# Shaping an antibody interface against NFATC1

The starting design was an antibody Fv, a pair of heavy and light variable domains, with no reliably predicted position on its target, bovine nuclear factor of activated T-cells, cytoplasmic 1 (NFATC1). All structures and binding outcomes here were computed, not measured in an experiment.

Target sequence: PSLPALDWQLPSHSGPYELRIEVQPKSHHRAHYETEGSRGAVKASAGGHPSVQLHGYVESEPLTLQLFIGTADDRLLRPHAFYQVHRITGKTVSTASHEAVVCSTKVLEIPLLPENNMRATIDCAGILKLRNSDIELRKGETDIGRKNTRVRLVFRVHIPQPNGRTLSLQVASNPIECSQRSA

Starting design: VH: QVQLQESGPGLVKPSETLSLTCTVSGGSISSYYVHWVRQAPGKGLEWLGVIYYSGSTDYNTPFTSRLTISVDTSKNQFSLKLSSVTAADTAVYYCARGYRYDWSGYFDYWGQGTLVTVSS VL: EIVLTQSPDFQSVTPKEKVTITCRASQSIGSSIHWYQQKPDQSPKLLIKRASQSFSGIPSRFSGSGSGTDFTLTINSLEAEDAATYYCHQSSSLPYTFGQGTKLEIK

Structure prediction before any mutation:
């Protein structure tokens, strides 16, 4: 496909369109290992959950909001080597979601619906800490997962254009500290 | 033309496993999710489950312990296995597709269906 | 789980008449409802998606309306080939559910 790679730097606005995080996540979210019980969905500071909205879109077709876990402390925003998004389902989750994998990175797909003004509540996303044995390190990386514990939620939308081309937008959240201890 | 085709044994004994295949042609398998729906004779439609491109699945609650849906992307084939069948599982089984990027959830194309009879 | 209740269960109709089939959801589903036609021994065929959007190739006599919990499929001038069973289908939440069906026959 012709979609940008997940480490490609993309703007949050282009032409009439802007992808915005309307409600930011809390600055802390305790991630879980696969062998642990889920720690639930990422929450917002004032209660509730983060929300994301695409502005300027006036068509009637739904779009897909992508969510993956990105770096907070690297020079460039890219998929985090040690954390992956985790899909949350159940009675308390109102937002539909699908999982996909893009180049070894888990991506959550979330609807942006015209009937909801292209706004999604992110009550379906948690954060999974990968075990060292499951981590594919990039060239030059070492096993520093204990030190590299800050992430950002990274949202993307791909907007089909009349000429068959696709316009892609990205926005990243404020950093989230995923470690268990703050001392 | 997009086409879905179910295949598999039409007769299954009680307590055994019902196994069906859905072959998809005429489209990119990565653009669609495949759902399974069944219809008992003279009855309405019952959604069984869905498989996503990642291989993840969601199943209707009564079937979570008995149903397995899988995909073989190299063959454009989706499979359904329903274990421990009874006469209540006698139905026409359909595969149907939903467009991955249109969250509307409708099924635009259906297979022609295959009748599976559970009988001793 | 969301229950869809169709009305009527059965209707015998005369060609050229207007036919209305209703579907009521047990909770709000926005516009996430779809209508299918199923003729005897055939698979379902999509007619209307997202409450009111006609699927490609569907005759204009079929239309849909409603939002929230109350939805309607209308056949404005019934033709003989429209004798079939009609189902509504919600996709607002899993598990997906269907109405019990409305069978139309020609007088």
């Amino acid at each position: 496909p012709s979609l940008p790679a997940l480490d490609w730097q993309l703007p949050s606005h282009s032409g009439p369109y802007e992808l915005r995080i309307e409600v930011q996540p809390k600055s802390h979210h305790r991630a879980h290992y696969e062998t642990e019980g889920s720690r639930g969905a990422v929450k917002a500071s004032a209660g509730g959950h983060p929300s994301v909205q695409l502005h300027g879109y006036v068509e009637s077709e739904p779009l897909t909001l992508q969510l993956f876990i990105g770096t907070a402390d690297d020079r460039l925003l890219r998929p985090h080597a040690f954390y992956q998004v985790h899909r949350i389902t159940g009675k308390t989750v109102s937002t539909a979601s699908h999982e996909a994998v893009v180049c070894s990175t888990k991506v959550l797909e979330i609807p942006l619906l015209p009937e909801n003004n292209m706004r999604a509540t992110i009550d379906c996303a948690g954060i999974l800490k990968l075990r060292n044995s499951d981590i594919e390190l990039r060239k030059g990386e070492t096993d520093i997962g204990r030190k590299n514990t800050r992430v950002r939620l990274v949202f993307r939308v791909h907007i089909p254009q009349p000429n068959g081309r696709t316009l892609s937008l990205q926005v990243a959240s404020n950093p989230i500290e995923c470690s268990q201890r703050s001392a | 033309q997009v086409q879905l085709q179910e295949s598999g044994p039409g007769l299954v004994k009680p307590s055994e496993t019902l196994s069906l295949t859905c072959t998809v042609s005429g489209g990119s398998i990565s653009s669609y999710y495949v759902h399974w729906v069944r219809q008992a004779p003279g009855k309405g439609l019952e959604w069984l489950g869905v498989i996503y491109y990642s291989g993840s699945t969601d199943y209707n609650t009564p079937f979570t312990s008995r149903l397995t849906i899988s995909v073989d992307t190299s063959k454009n084939q989706f499979s359904l296995k329903l274990s421990s069948v009874t006469a209540a599982d006698t139905a026409v089984y359909y595969c149907a597709r939903g467009y991955r990027y249109d969250w509307s959830g409708y099924f635009d194309y259906w297979g022609q269906g295959t009748l599976v009879t559970v009988s001793s | 789980e969301i229950v869809l209740t169709q009305s009527p269960d059965f209707q015998s109709v005369t060609p050229k008449e207007k036919v209305t089939i209703t579907c009521r959801a047990s909770q709000s589903i926005g516009s996430s409802i779809h209508w299918y036609q199923q003729k005897p021994d055939q698979s379902p065929k999509l007619l209307i998606k997202r409450a009111s959007q006609s699927f490609s190739g569907i005759p204009s006599r079929f239309s849909g309306s409603g939002s929230g919990t109350d939805f309607t499929l209308t056949i404005n001038s019934l033709e003989a080939e429209d004798a079939a069973t009609y189902y509504c289908h919600q996709s607002s939440s899993l598990p997906y559910t269907f109405g019990q069906g409305t069978k139309l026959e020609i007088k």

Residues were numbered sequentially along each chain, not by an antibody scheme. Each mutant was built from and compared with the template, the best design up to that point.

## 1. Light p.Arg50Tyr and p.Tyr96Arg

Light Arg50 lay in CDR-L2 and light Tyr96 in CDR-L3, neither with assignable contacts. When the edits were modeled, the complex was as poor as before. The mutant also lacked a dependable pose, so no contacts could explain the result, and the template stayed.

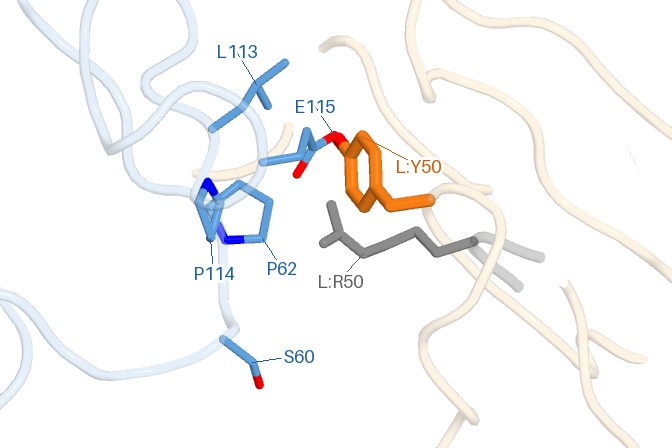
Light p.Arg50Tyr, with the old side chain gray, the new one orange, and target Ser60, Pro62, Leu113, Pro114 and Glu115 blue. These views use one predicted model apiece and draw its polar contacts as dashes; the text goes by what most predictions agree on, which may be fewer bonds.

## 2. Heavy p.Ser56Asp and light p.Arg50Tyr

The same CDR-L2 edit was paired with one at heavy Ser56 in CDR-H2, whose contacts were equally unknown. By the model's reckoning, this mutant was a stronger binder than the template, and both edits were carried forward.

A defined pose emerged. Heavy Asp56 rested against target Arg87 and His98 and hydrogen-bonded to the backbone of target Glu99, while light Tyr50 lay against target Glu115. A carboxylate plausibly suited the nearby positive arginine, though neither edit could be credited alone.

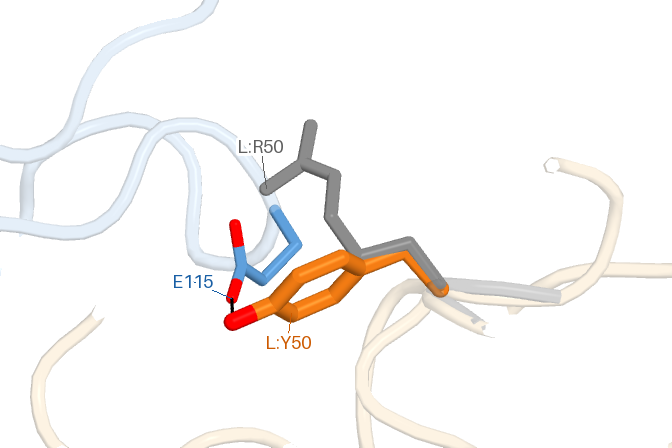
Light p.Arg50Tyr beside target Glu115, with the old binder superimposed on the new pose.

## 3. Heavy p.Thr61Asp

Heavy Thr61, a framework residue, leaned on target Lys91. Predicted affinity fell sharply with aspartate there, and the edit was dropped. The pose became uncertain. An acid near a lysine looked attractive on paper, but threonine's shape or its effect on the local backbone may have mattered more.

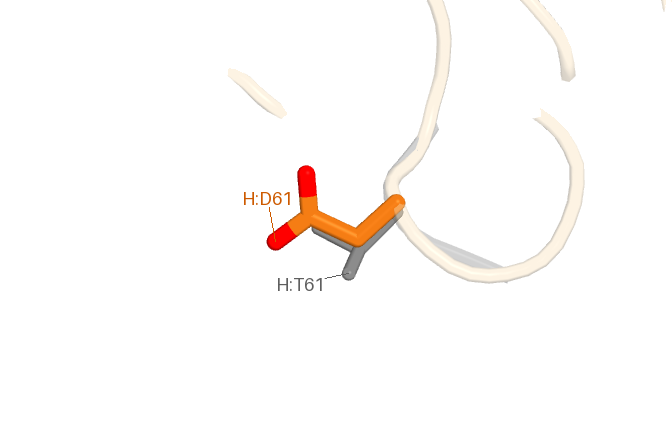
Heavy p.Thr61Asp, with the old binder superimposed on the new pose.

## 4. Heavy p.Asp56Ser and p.Tyr99Leu

Heavy Asp56 touched target Arg87, His98 and Glu99, whereas heavy Tyr99 in CDR-H3 had no lasting target contact. In the computational screen, these edits were predicted to weaken binding greatly, and the template was kept. No reliable pose remained. Losing the carboxylate was one possible cause, and disturbing CDR-H3 was another.

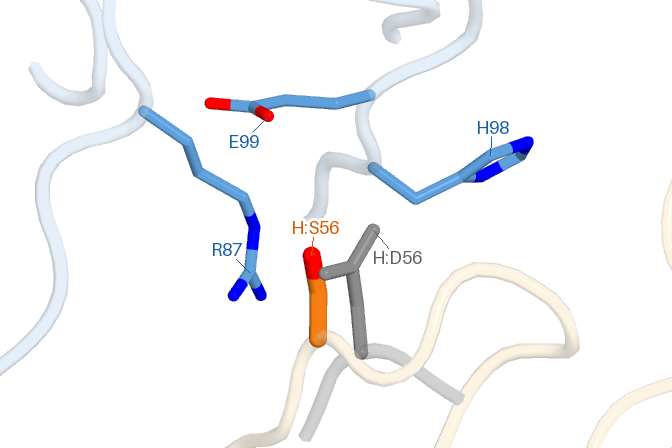
Heavy p.Asp56Ser with target Arg87, His98 and Glu99.

## 5. Heavy p.Asp56Ser and light p.Tyr50Trp

The same reversion was combined with a larger ring at light Tyr50, which contacted target Glu115. When the pair was modeled, the complex was strongly destabilized, and neither edit was retained. The antibody could no longer be placed with confidence. Tryptophan may have been too bulky, but the reversion obscured its effect.

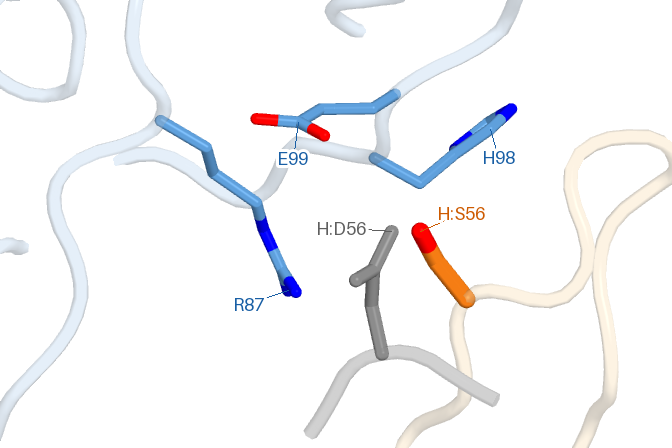
Heavy p.Asp56Ser beside target Arg87, His98 and Glu99.

## 6. Heavy p.Asp56Ser and light p.Ser91Trp

Here the reversion accompanied an edit at light Ser91, a CDR-L3 residue without a steady target partner. The model judged this mutant a far weaker binder than the template, which stood. Again the pose was lost. Three setbacks sharing heavy p.Asp56Ser suggested that the aspartate anchored the complex, although the reversion was never tested alone.

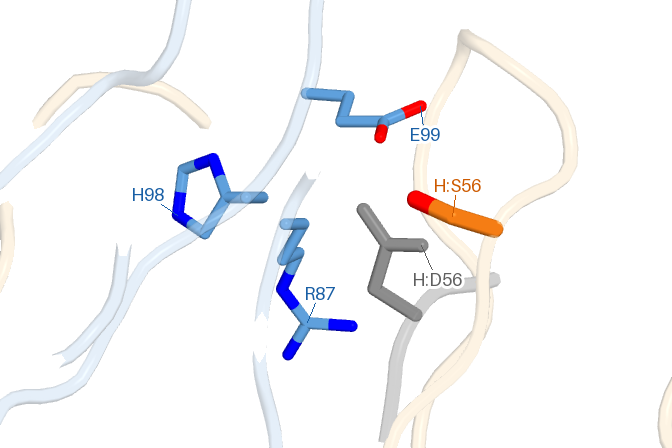
Target Arg87, His98 and Glu99 around heavy p.Asp56Ser.

## 7. Heavy p.Ser104Arg and light p.Ser32Asn, p.Ser91Tyr and p.Ser92Tyr

Heavy Ser104 in CDR-H3 and light Ser91 made no persistent target contacts. Light Ser32 in CDR-L1 grazed target Glu115 and Asn116, and light Ser92 brushed the latter. Predicted affinity went up, and all four edits entered the template.

Heavy Arg104 formed a salt bridge with target Glu115, lay against target Pro62 and hydrogen-bonded to the backbone of target Ser60. Light Asn32 hydrogen-bonded to target Glu115, light Tyr92 met target Asn116, and light Tyr91 had no steady partner. Longer side chains probably spanned gaps that serine could not, with arginine adding a complementary charge, but their contributions were not separated.

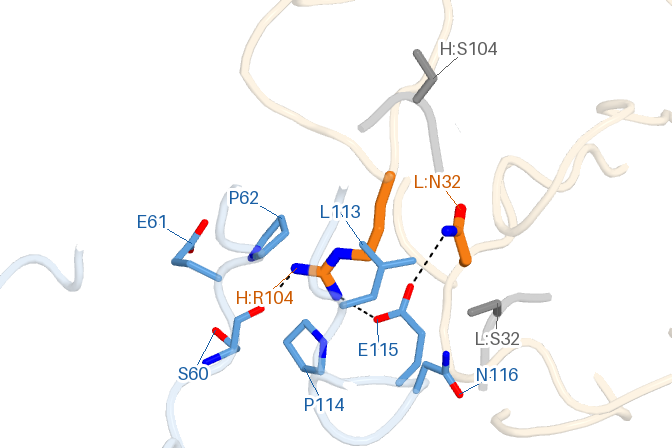
Heavy p.Ser104Arg and light p.Ser32Asn with target residues including Ser60, Pro62, Glu115 and Asn116.

## 8. Heavy p.Trp103Tyr

Heavy Trp103 in CDR-H3 hydrogen-bonded to target Thr64 and nestled against target Ala96, His98, Glu109, Ile110 and Pro111. The edit was predicted to weaken binding severely and was discarded. The mutant had no trustworthy pose. Tyrosine's smaller ring probably could not cover this largely strand-built surface while reproducing the indole's hydrogen bond.

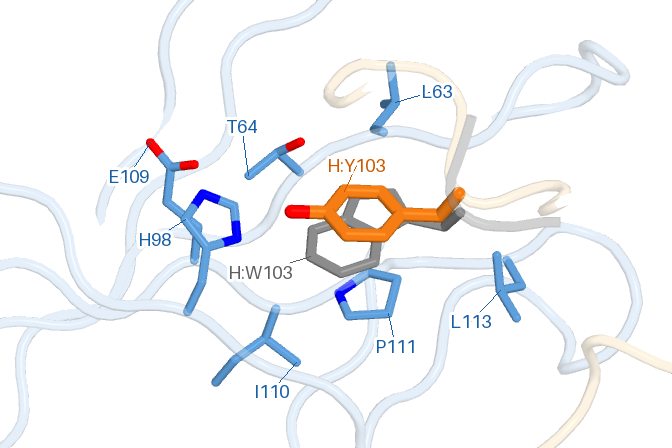
Heavy p.Trp103Tyr among target residues including Thr64, His98, Glu109, Ile110 and Pro111.

## 9. Heavy p.Tyr99Gly

This edit removed the side chain of heavy Tyr99, which had no consistent contact with the target. In the model, the complex was greatly destabilized, so the template was kept. The pose became unreliable, which direct contacts did not explain. Glycine allows much more backbone freedom and may have loosened CDR-H3 in this template.

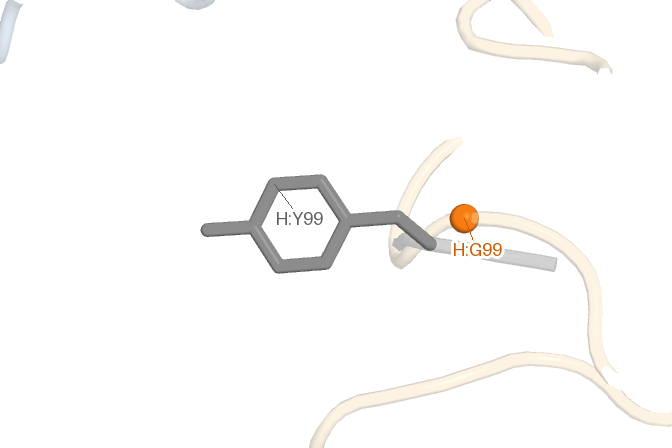
Heavy p.Tyr99Gly, with the old binder overlaid on the new pose.

## 10. Heavy p.Tyr101Ser and p.Gly105Ala

Neither heavy Tyr101 nor heavy Gly105, both in CDR-H3, engaged the target steadily. By the model's reckoning, the mutant was a far stronger binder, and it became the template.

Heavy Ser101 only skimmed target Pro62, and heavy Ala105 found no regular partner. The gains lay elsewhere: heavy Tyr33 met target His98, light Asn32 hydrogen-bonded to target Asn116, and light Tyr91 reached target Leu113. Less bulk at one position, a stiffer backbone at the other, or both may have let the antibody seat better.

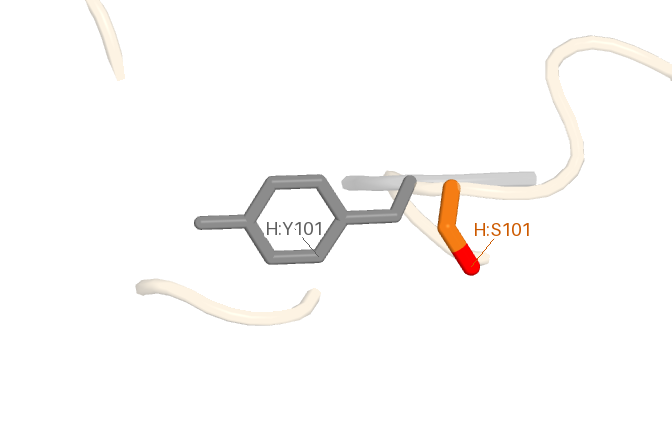
Close-up of heavy p.Tyr101Ser.

## 11. Heavy p.Tyr99Gly

Heavy Tyr99, still without a steady target contact, was replaced in the updated template. Predicted affinity stayed about level, and the edit was not adopted. Glycine made no lasting contact either, and heavy Tyr33 lost its packing with target His98. The contrast with mutant 9 suggested that the remodeled loop depended less on heavy Tyr99 for its shape.

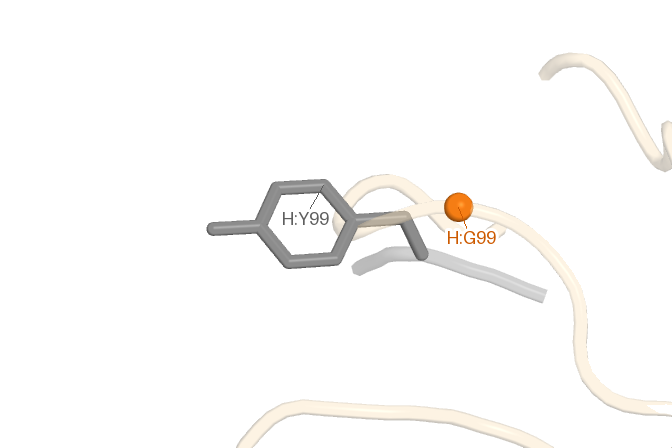
Close-up of heavy p.Tyr99Gly.

## 12. Light p.Gln53Lys and p.Tyr96Trp

Light Gln53 in CDR-L2 had no regular target partner, and light Tyr96 lightly touched target Ala96. The screen predicted much weaker binding, and both edits were set aside. No dependable pose survived. Crowding by tryptophan or the added positive charge could have been responsible.

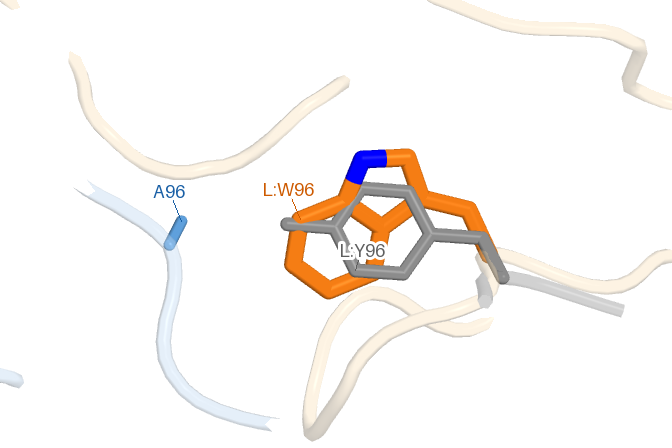
Light p.Tyr96Trp beside target Ala96.

## 13. Heavy p.Ser101Phe

An aromatic ring replaced heavy Ser101, which just reached target Pro62. When this was modeled, the complex was destabilized, and serine was retained.

Phenylalanine only grazed target Pro62 and Thr64, while heavy Arg104 and light Tyr91 lost their packing against target Glu115. Bulk here apparently disturbed more useful contacts, consistent with the gain that accompanied removing tyrosine in mutant 10.

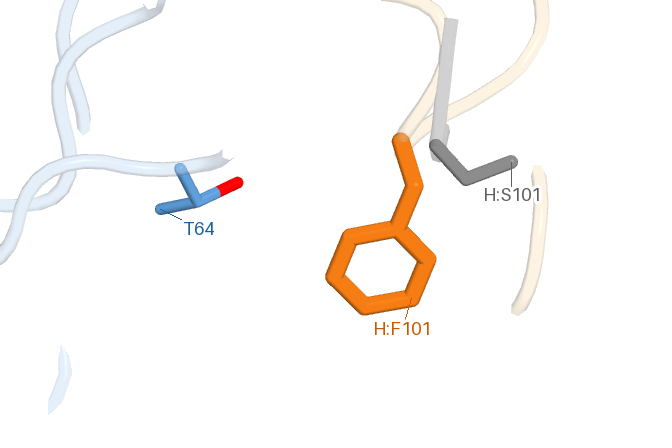
Heavy p.Ser101Phe beside target Thr64.

## 14. Heavy p.Tyr99Gly and light p.Gln53Lys

Neither heavy Tyr99 nor light Gln53 held a steady target contact. The model rated the mutant a weaker binder than the template, which remained unchanged.

Neither new residue engaged the target consistently, yet the interface shifted. Heavy Trp103 lost packing with target Ala96 and Ser97, as did heavy Arg104 with target Glu115. Heavy Tyr53 gained a hydrogen bond to target His98, while heavy Asp102 and light Asn32 settled against target Pro62 and Glu115, respectively. Since glycine alone was roughly neutral in this template, the lysine or the combination was the likely cause.

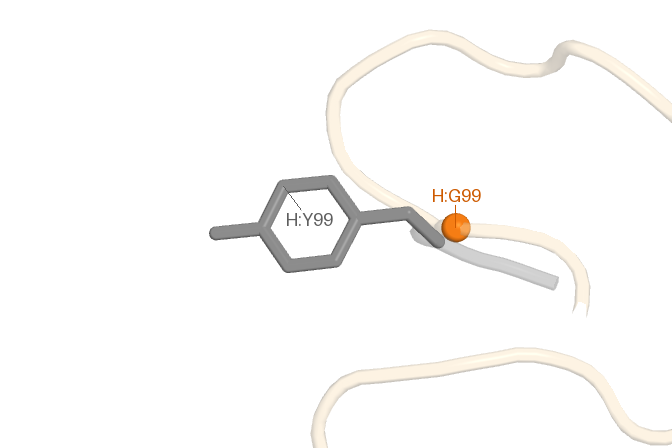
The site of heavy p.Tyr99Gly.

## The resulting design and the target's preferences

Mutant 10 was the best overall, predicted to bind far better than the start, with moderate confidence in its interface. It carried heavy p.Ser56Asp, p.Tyr101Ser, p.Ser104Arg and p.Gly105Ala, plus light p.Ser32Asn, p.Arg50Tyr, p.Ser91Tyr and p.Ser92Tyr.

Final design: VH: QVQLQESGPGLVKPSETLSLTCTVSGGSISSYYVHWVRQAPGKGLEWLGVIYYSGDTDYNTPFTSRLTISVDTSKNQFSLKLSSVTAADTAVYYCARGYRSDWRAYFDYWGQGTLVTVSS VL: EIVLTQSPDFQSVTPKEKVTITCRASQSIGSNIHWYQQKPDQSPKLLIKYASQSFSGIPSRFSGSGSGTDFTLTINSLEAEDAATYYCHQYYSLPYTFGQGTKLEIK

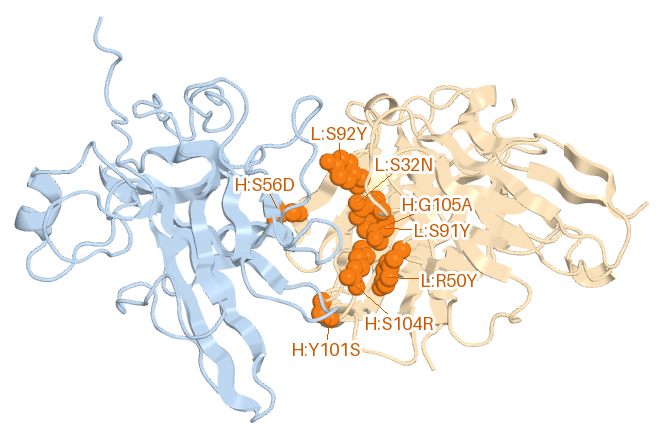
The whole final complex, with the target pale blue, the binder pale orange, and side chains differing from the start as orange spheres.

The predictions favored a broad aromatic anchor, heavy Trp103, with complementary charges nearby. Target Arg87 was met by acidic heavy Asp56 and Asp58, the latter forming a salt bridge, and by the backbone of heavy Thr57. Target His98 drew the rings of heavy Tyr33, Tyr52 and Tyr53. The target loop from Leu113 to Asn116 suited basic heavy Arg104 and the hydrogen-bonding side chains of light Tyr91 and Asn32. Light Ser93 and Leu94 held target Ser94 through packing and a backbone hydrogen bond.

Behind these contacts, the predictions favored a small serine at heavy 101 together with alanine at heavy 105. They disfavored tyrosine at heavy 103, a bulky ring at heavy 101, aspartate at heavy 61, and every combination that removed heavy Asp56 or introduced light Lys53. Glycine at heavy 99 was tolerated only after CDR-H3 had been remodeled, which left tyrosine the safer choice.